# A nanobody at the surface of Pam3 gp18

The starting design is a 125-residue nanobody that rests all three CDR loops on its target, the cyanophage baseplate Pam3 plug gp18 domain-containing protein.

Target: MQEISLSPSLSQKVYVSLGGQNCAIKLHQRSTGFYIDLYVDDAAIMQGVLCLNCIYLVRYKYLGFKGDLIFVDTKGDADPVYDEIGTRFKLYYASSDEVGR

Starting design: QVQLVESGGGVVQTGDSLMLSCTVSGHPIIGLIVGWFRQTPRKQREFVAAILVLEDERIYGNSVKGRFTVSRDNAKNMVYLRMNSLKPEDTAVYFCAVTKNLELDGTKPENYDYWGQGTQVTVSS

Modelled complex:
């Protein structure tokens, strides 16, 4: 899998090539949890999706994205929180072959 | 909450191959270190192999290096131990174990939080 480099921040936007797809990822902390938006070629694929530990974010819901995204807690079993994004809570891209879809 | 079930043990002859499975429920293996340990009646648990699934990083005990391989199936949430060129000295109860802290030394049994019940492997002369 490919690690997507992130920083500890309440909000951020990163541009990254994932499986040959020109992606933008927006991340933002709310009082109810940590959320992700995904764009491919400037088209919104998903917006306002709650990030949970070791739960694939795209799965079968969004046809415009090849592969999937997953946050992993490297120290325990907590859901992502803004102040340890990129250090403890890491975001990974898994190709279609890696997730079997 | 996390549960582990080993399977695939049995009685085999020297030189045979055998594959053990560890079925993990309650947590995705991508967020785990999964270790294999073995125990005989007179010895402490011996480290066999471990995998840091996220990084596909694998470590083997000296007595099994080159003969055993660890692998995984993320979709089935399973880890495998392929044991080749089995010897009578490989006779033991084999356990899988997991930890959610990916920074720990996977060779140390005290670093594992959840253990399976074990499966017997017996290698005849």
């Amino acid at each position: 899998m490919q690690e997507i480099s992130l920083s500890p921040s309440l909000s951020q936007k990163v541009y990254v090539s994932l499986g040959g797809q020109n992606c933008a990822i927006k991340l933002h902390q709310r009082s109810t949890g940590f959320y992700i938006d995904l764009y491919v070629d400037d088209a919104a694929i998903m917006q306002g999706v709650l990030c949970l530990n070791c739960i694939y974010l795209v799965r079968y819901k969004y046809l415009g994205f090849k592969g999937d995204l997953i946050f992993v807690d490297t120290k325990g079993d907590a859901d992502p929180v803004y102040d340890e994004i990129g250090t403890r809570f890491k975001l990974y891209y898994a190709s279609s072959d890696e997730v079997g879809r | 909450q996390v549960q582990l079930v080993e399977s695939g043990g049995g009685v085999v002859q020297t030189g045979d191959s055998l594959m053990l499975s560890c079925t993990v429920s309650g947590h995705p293996i991508i967020g785990l270190i999964v270790g294999w340990f073995r125990q005989t009646p007179r010895k402490q648990r011996e480290f066999v192999a471990a995998i840091l699934v996220l990084e596909d990083e694998r470590i083997y005990g000296n007595s099994v290096k080159g003969r055993f391989t660890v692998s995984r199936d993320n979709a089935k949430n399973m880890v495998y131990l392929r044991m080749n060129s089995l010897k009578p000295e490989d006779t033991a109860v084999y356990f899988c174990a997991v930890t959610k802290n990916l920074e720990l030394d996977g060779t140390k049994p005290e670093n594992y939080d959840y253990w399976g019940q074990g499966t017997q492997v017996t290698v005849s002369s």

Numbering is sequential along each chain, not by antibody convention. In CDR1, His27 hydrogen-bonds to target Asp77, Pro28 touches target Cys54, and Ile30 meets target Met1 and Cys54. In CDR2, Leu54 lies against target Val72 and Tyr92, and Glu55 hydrogen-bonds to that tyrosine. CDR3 residues Lys100 to Glu103 follow the target loop from Thr74 to Asp77.

All structures and outcomes here come from computation, not experiment. Each mutant is made from and compared with the reference, the best design so far.

## The loops around target Cys54 and Asp77

Would I30F+L102W hurt the binder's grip?

Prediction: Yes, severely. Binder Ile30 and Leu102, which sits against target Thr74, both become bulky aromatics, and no reliable placement emerges. Crowding is plausible, but either mutation could be responsible.

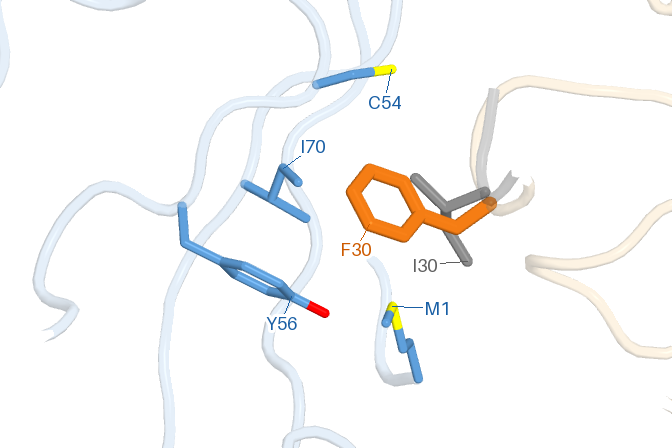
I30F near target Met1, Cys54, Tyr56 and Ile70, with the old side chain gray, the new one orange and target residues blue. In every panel, a dashed line is a polar contact in that particular model; the description keeps to bonds found in a majority of the models.

What is the call on K100R: keep, cut or indifferent?

Prediction: Cut; binding worsens. Binder Lys100 touches target Gly76 and forms a salt bridge with target Asp77. Arginine still touches the aspartate but loses the bridge and the glycine contact, suggesting that shape matters alongside charge.

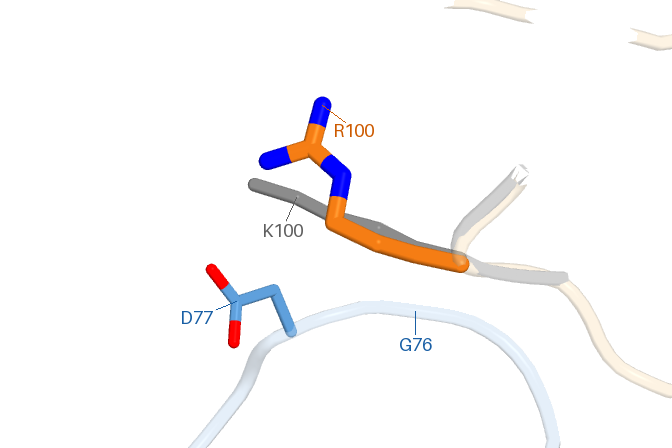
K100R beside target Gly76 and Asp77.

How does P28D bind compared with the reference?

Prediction: Far more weakly. Aspartate only grazes target Cys54, where proline sat snugly, and binder Ile30 also leaves that cysteine. A carboxylate probably suits this nonpolar contact poorly.

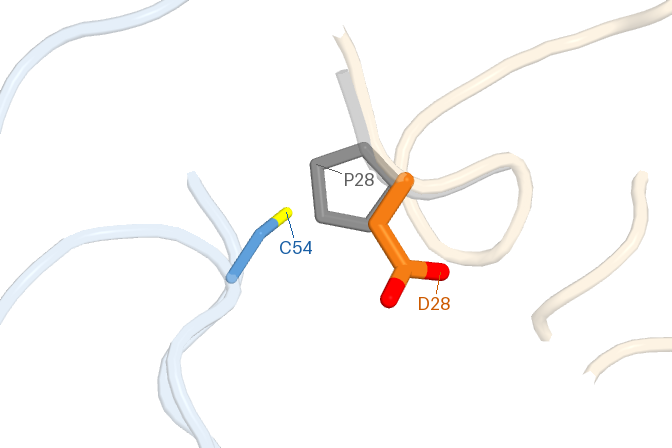
P28D beside target Cys54.

Does P28V bring stronger binding?

Prediction: Yes, and this mutant becomes the reference. Valine keeps the contact with target Cys54, which binder His27 gains and Ile30 loses. A small nonpolar residue without proline's backbone constraint may let the loop settle better.

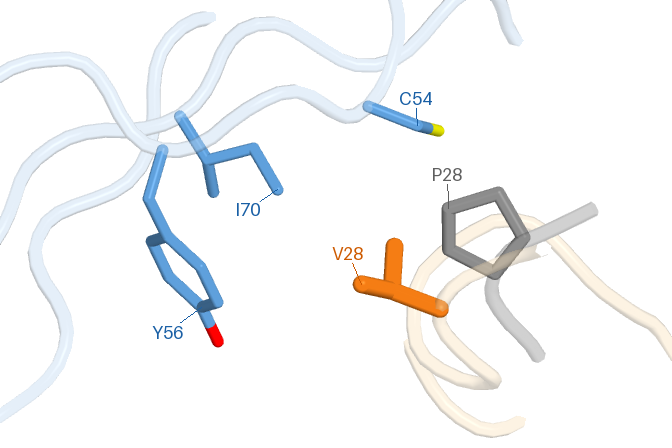
P28V near target Cys54, Tyr56 and Ile70.

## Target Tyr92 and the Lys75 loop

L54F: keep or toss?

Prediction: Toss; binding worsens sharply. Leucine spans target Val72 and Tyr92, whereas phenylalanine meets only the tyrosine, and binder Glu55 loses its hydrogen bond. The ring seems a poor shape for these strands.

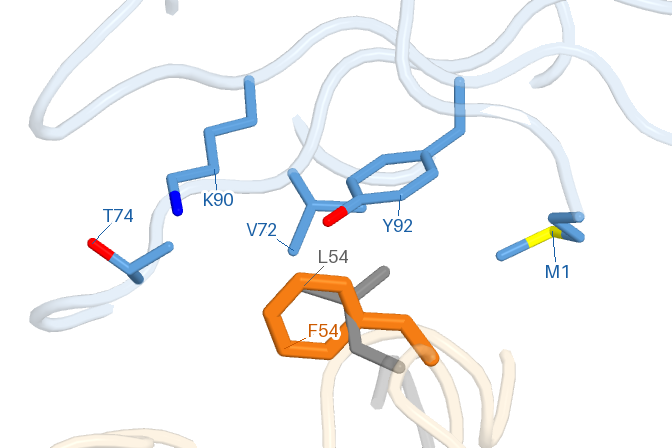
L54F near target Met1, Val72, Thr74, Lys90 and Tyr92.

Is N101W+E103R a gain or a loss?

Prediction: Seemingly neither, so the reference stays. Binder position 101 moves from target Lys75 to Gly76 and Asp77, while binder Arg103 stays against that lysine despite their like charges. Binder Val28 gains target Tyr56, but Glu55 loses its hydrogen bond and Leu102 its backbone bond and contact with target Thr74. Gains and losses may cancel.

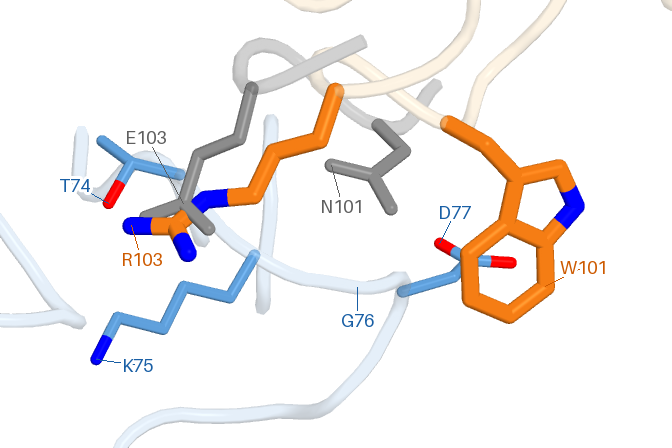
N101W+E103R along target Thr74 to Asp77.

Would L54I+E103D loosen the binder's hold?

Prediction: Yes, binding weakens. Binder Ile54 keeps target Tyr92 but trades Val72 for Met1, and binder Glu55 loses its hydrogen bond. Binder Asp103 turns a simple contact with target Lys75 into a salt bridge, apparently without compensating. Neither mutation is isolated.

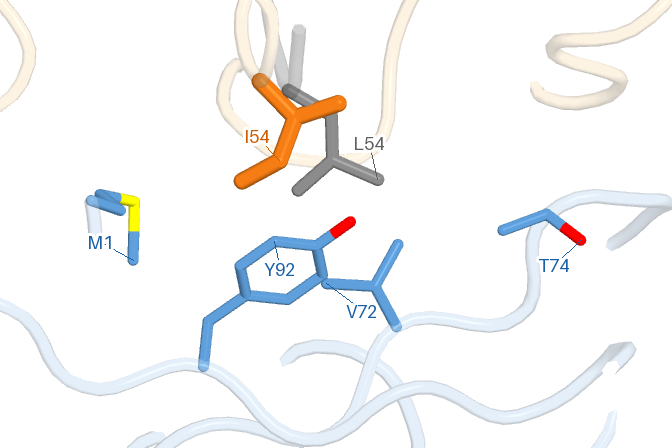
L54I near target Met1, Val72, Thr74 and Tyr92.

Keep, cut or indifferent for E55D?

Prediction: Indifferent; binding is about flat, and the reference keeps Glu55. The shorter aspartate scarcely reaches target Tyr92, so the hydrogen bond it forfeits probably contributes little.

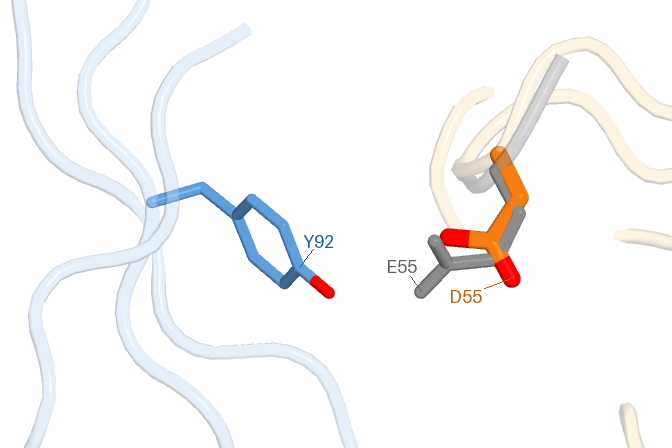
E55D beside target Tyr92.

## CDR1 and CDR3 across the target loops

How does H27Y+E103R compare with the reference?

Prediction: It binds more tightly, and both mutations carry forward. Binder Tyr27 keeps target Cys54, lies against Asp77 and hydrogen-bonds to Asn53. Binder Arg103 adds hydrogen bonds to target Thr74 and the Thr87 backbone, perhaps offsetting the like charge of Lys75, which it still touches. The credit cannot be divided.

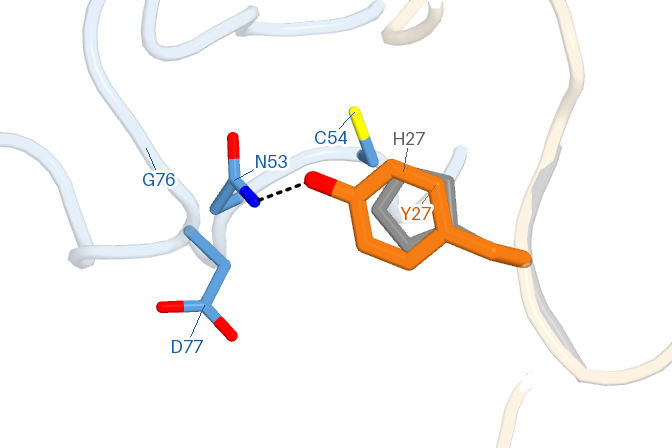
H27Y among target Asn53, Cys54, Gly76 and Asp77.

Does Y27H+L102I strengthen binding?

Prediction: No, binding weakens greatly. Histidine retains only target Cys54, and isoleucine touches target Thr74 without the backbone hydrogen bond. Binder Glu55, Lys100 and Asn101 also lose interactions, while framework Ala75 meets target Val99, suggesting that the whole nanobody shifts.

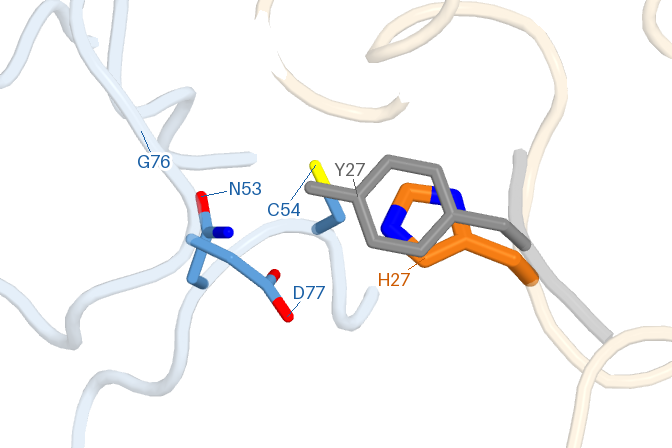
Y27H among target Asn53, Cys54, Gly76 and Asp77.

K100R+N101R: keep or toss?

Prediction: Toss; binding is much worse. In the reference, these positions cover target Lys75 to Asp77, but the mutant has no dependable pose. K100R is already unfavorable alone, and another positive charge near target Lys75 may compound it.

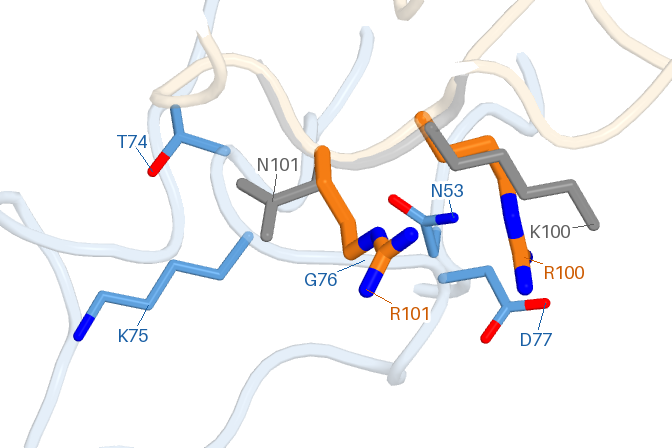
K100R+N101R laid onto the reference pose, near target Asn53 and Thr74 to Asp77.

Is G31R a gain or a loss?

Prediction: Seemingly a large loss. Binder Gly31 just brushes target Cys54 and Val72, and with arginine the docking becomes uncertain. There may be no room for a long side chain.

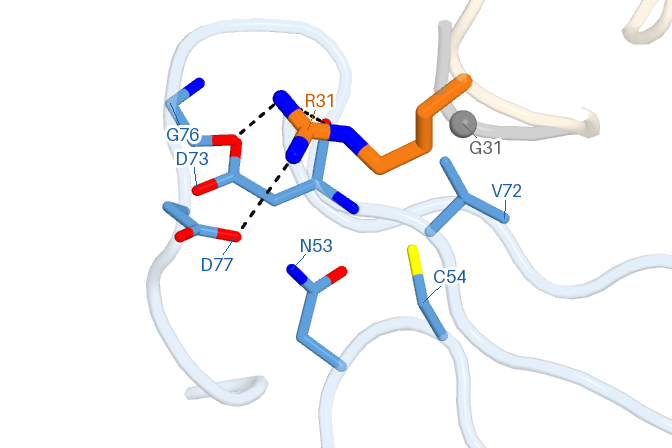
G31R near target Asn53, Cys54, Val72, Asp73, Gly76 and Asp77.

Would K100L hurt the grip?

Prediction: Yes, badly. Leucine cannot replace lysine's salt bridge to target Asp77, and no convincing complex forms. Together with K100R, this suggests a need for both lysine's charge and its geometry.

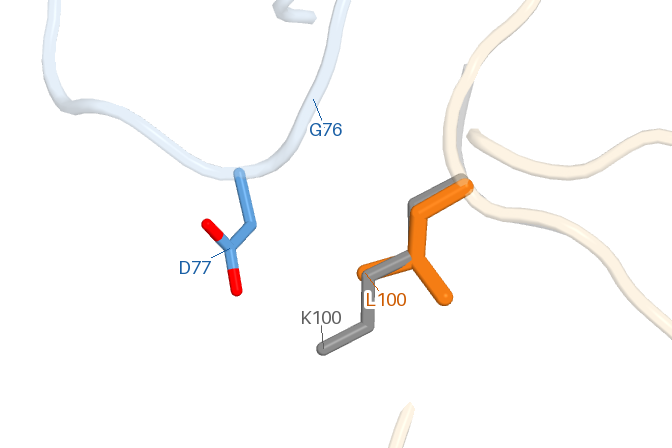
K100L laid onto the reference pose, beside target Gly76 and Asp77.

What is the call on I30T+L102F?

Prediction: Cut; binding falls steeply. The binder's contact with target Met1 passes to a smaller, polar residue, and its contact with target Thr74 to a larger ring. The pose is too uncertain to show which matters.

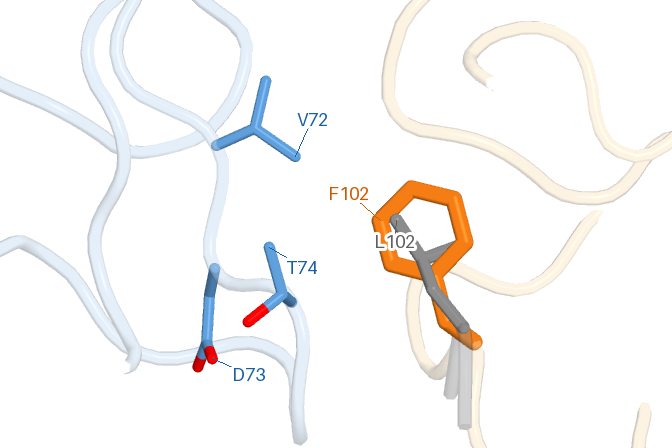
L102F beside target Val72, Asp73 and Thr74.

How does Y27F bind relative to the reference?

Prediction: Far more weakly. Phenylalanine lacks the hydroxyl that can bond to target Asn53, and the binder has no reliable placement. That hydroxyl appears important, although earlier designs dock with histidine and no such bond.

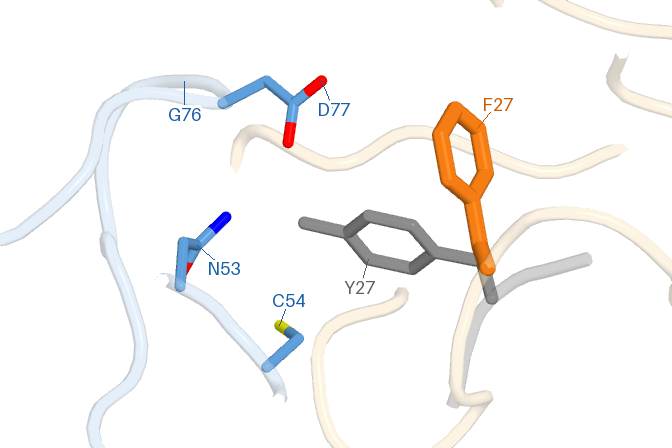
Y27F among target Asn53, Cys54, Gly76 and Asp77.

Does Y27N give stronger binding?

Prediction: No, much weaker. Asparagine is polar but lacks tyrosine's reach toward target Asn53 and its broad face against Cys54 and Asp77, and the pose is unresolved. This position may need a ring and polarity together.

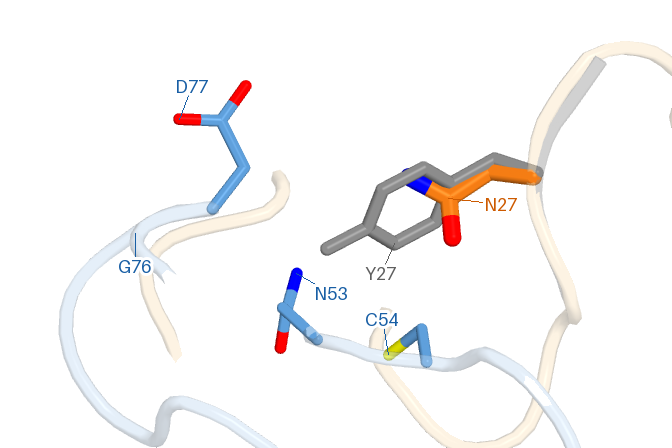
Y27N laid onto the reference pose, among target Asn53, Cys54, Gly76 and Asp77.

G31Q: keep or toss?

Prediction: Toss; binding drops sharply. Like arginine, neutral glutamine leaves no trustworthy pose, so charge alone is an unlikely cause. Tight space near target Cys54 and Val72, or a backbone shape requiring glycine, would fit both results.

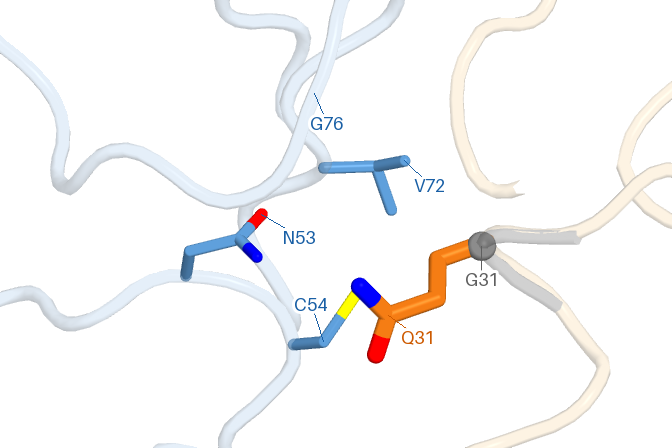
G31Q laid onto the reference pose, near target Asn53, Cys54, Val72 and Gly76.

Is V28P+R103E a gain or a loss?

Prediction: Seemingly a loss. Proline still touches target Cys54 and glutamate target Lys75, but arginine's hydrogen bonds to target Thr74 and Thr87 disappear. A new bond from binder Tyr27 to the target Gly76 backbone apparently falls short of compensating. Either reversion could contribute.

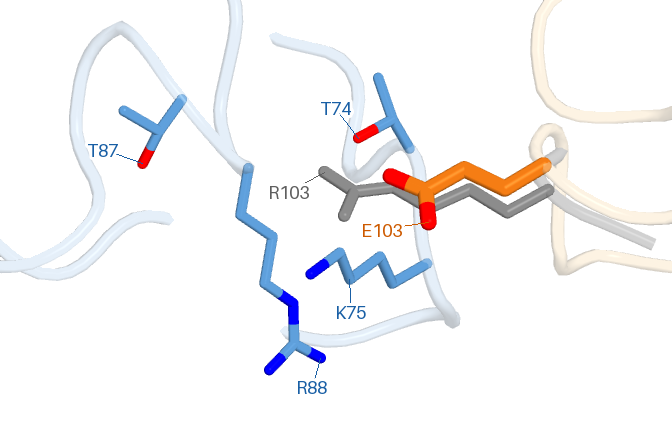
R103E near target Thr74, Lys75, Thr87 and Arg88.

Would L102Y+R103N weaken the binder's hold?

Prediction: Yes, greatly. Tyrosine preserves leucine's contact and backbone bond with target Thr74. Asparagine loses arginine's hydrogen bonds and hardly reaches target Lys75, and binder Glu55 loses its bond to target Tyr92. These losses may explain the drop, but the bulkier tyrosine cannot be cleared.

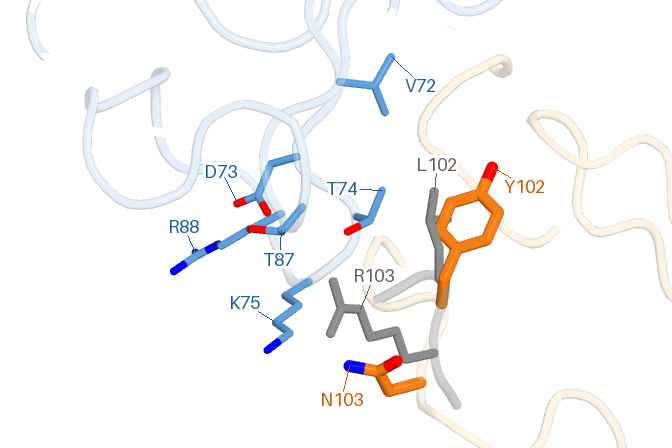
L102Y+R103N near target Val72 to Lys75, Thr87 and Arg88.

## The whole interface

The best design carries H27Y+P28V+E103R. It has a confidently modelled interface and is predicted to bind better than the start.

Final design: QVQLVESGGGVVQTGDSLMLSCTVSGYVIIGLIVGWFRQTPRKQREFVAAILVLEDERIYGNSVKGRFTVSRDNAKNMVYLRMNSLKPEDTAVYFCAVTKNLRLDGTKPENYDYWGQGTQVTVSS

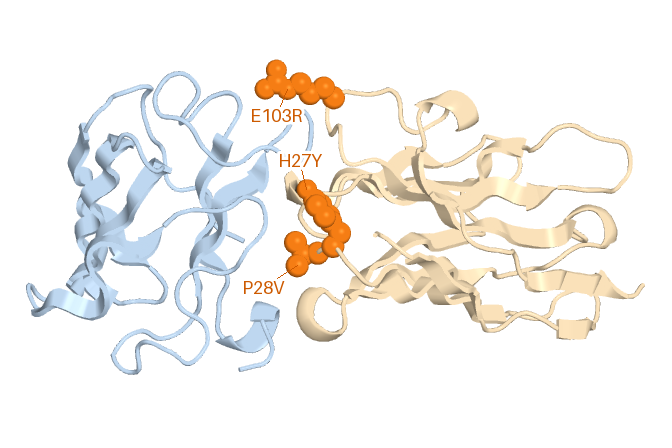
The final complex, with the target pale blue, the binder pale orange and side chains that differ from the start as orange spheres.

In CDR1, the predictions favor a polar aromatic, Tyr27, against target Asn53, Cys54 and Asp77, a small nonpolar Val28 on that cysteine, and glycine at 31. In CDR2, they favor Leu54 across target Val72 and Tyr92, while binder position 55 accepts either acidic residue.

In CDR3, they favor Lys100 paired with target Asp77. Binder Arg103, reaching target Thr74 and Thr87, is supported only in combination with other mutations. Binder Ile30 and Leu102 are likewise never changed alone, though every mutant replacing them fares far worse.

The predictions argue against aspartate at binder position 28, long side chains at 31, phenylalanine at 27 or 54, asparagine at 27, and arginine or leucine at 100. On this surface, even a conservative substitution can cost predicted binding.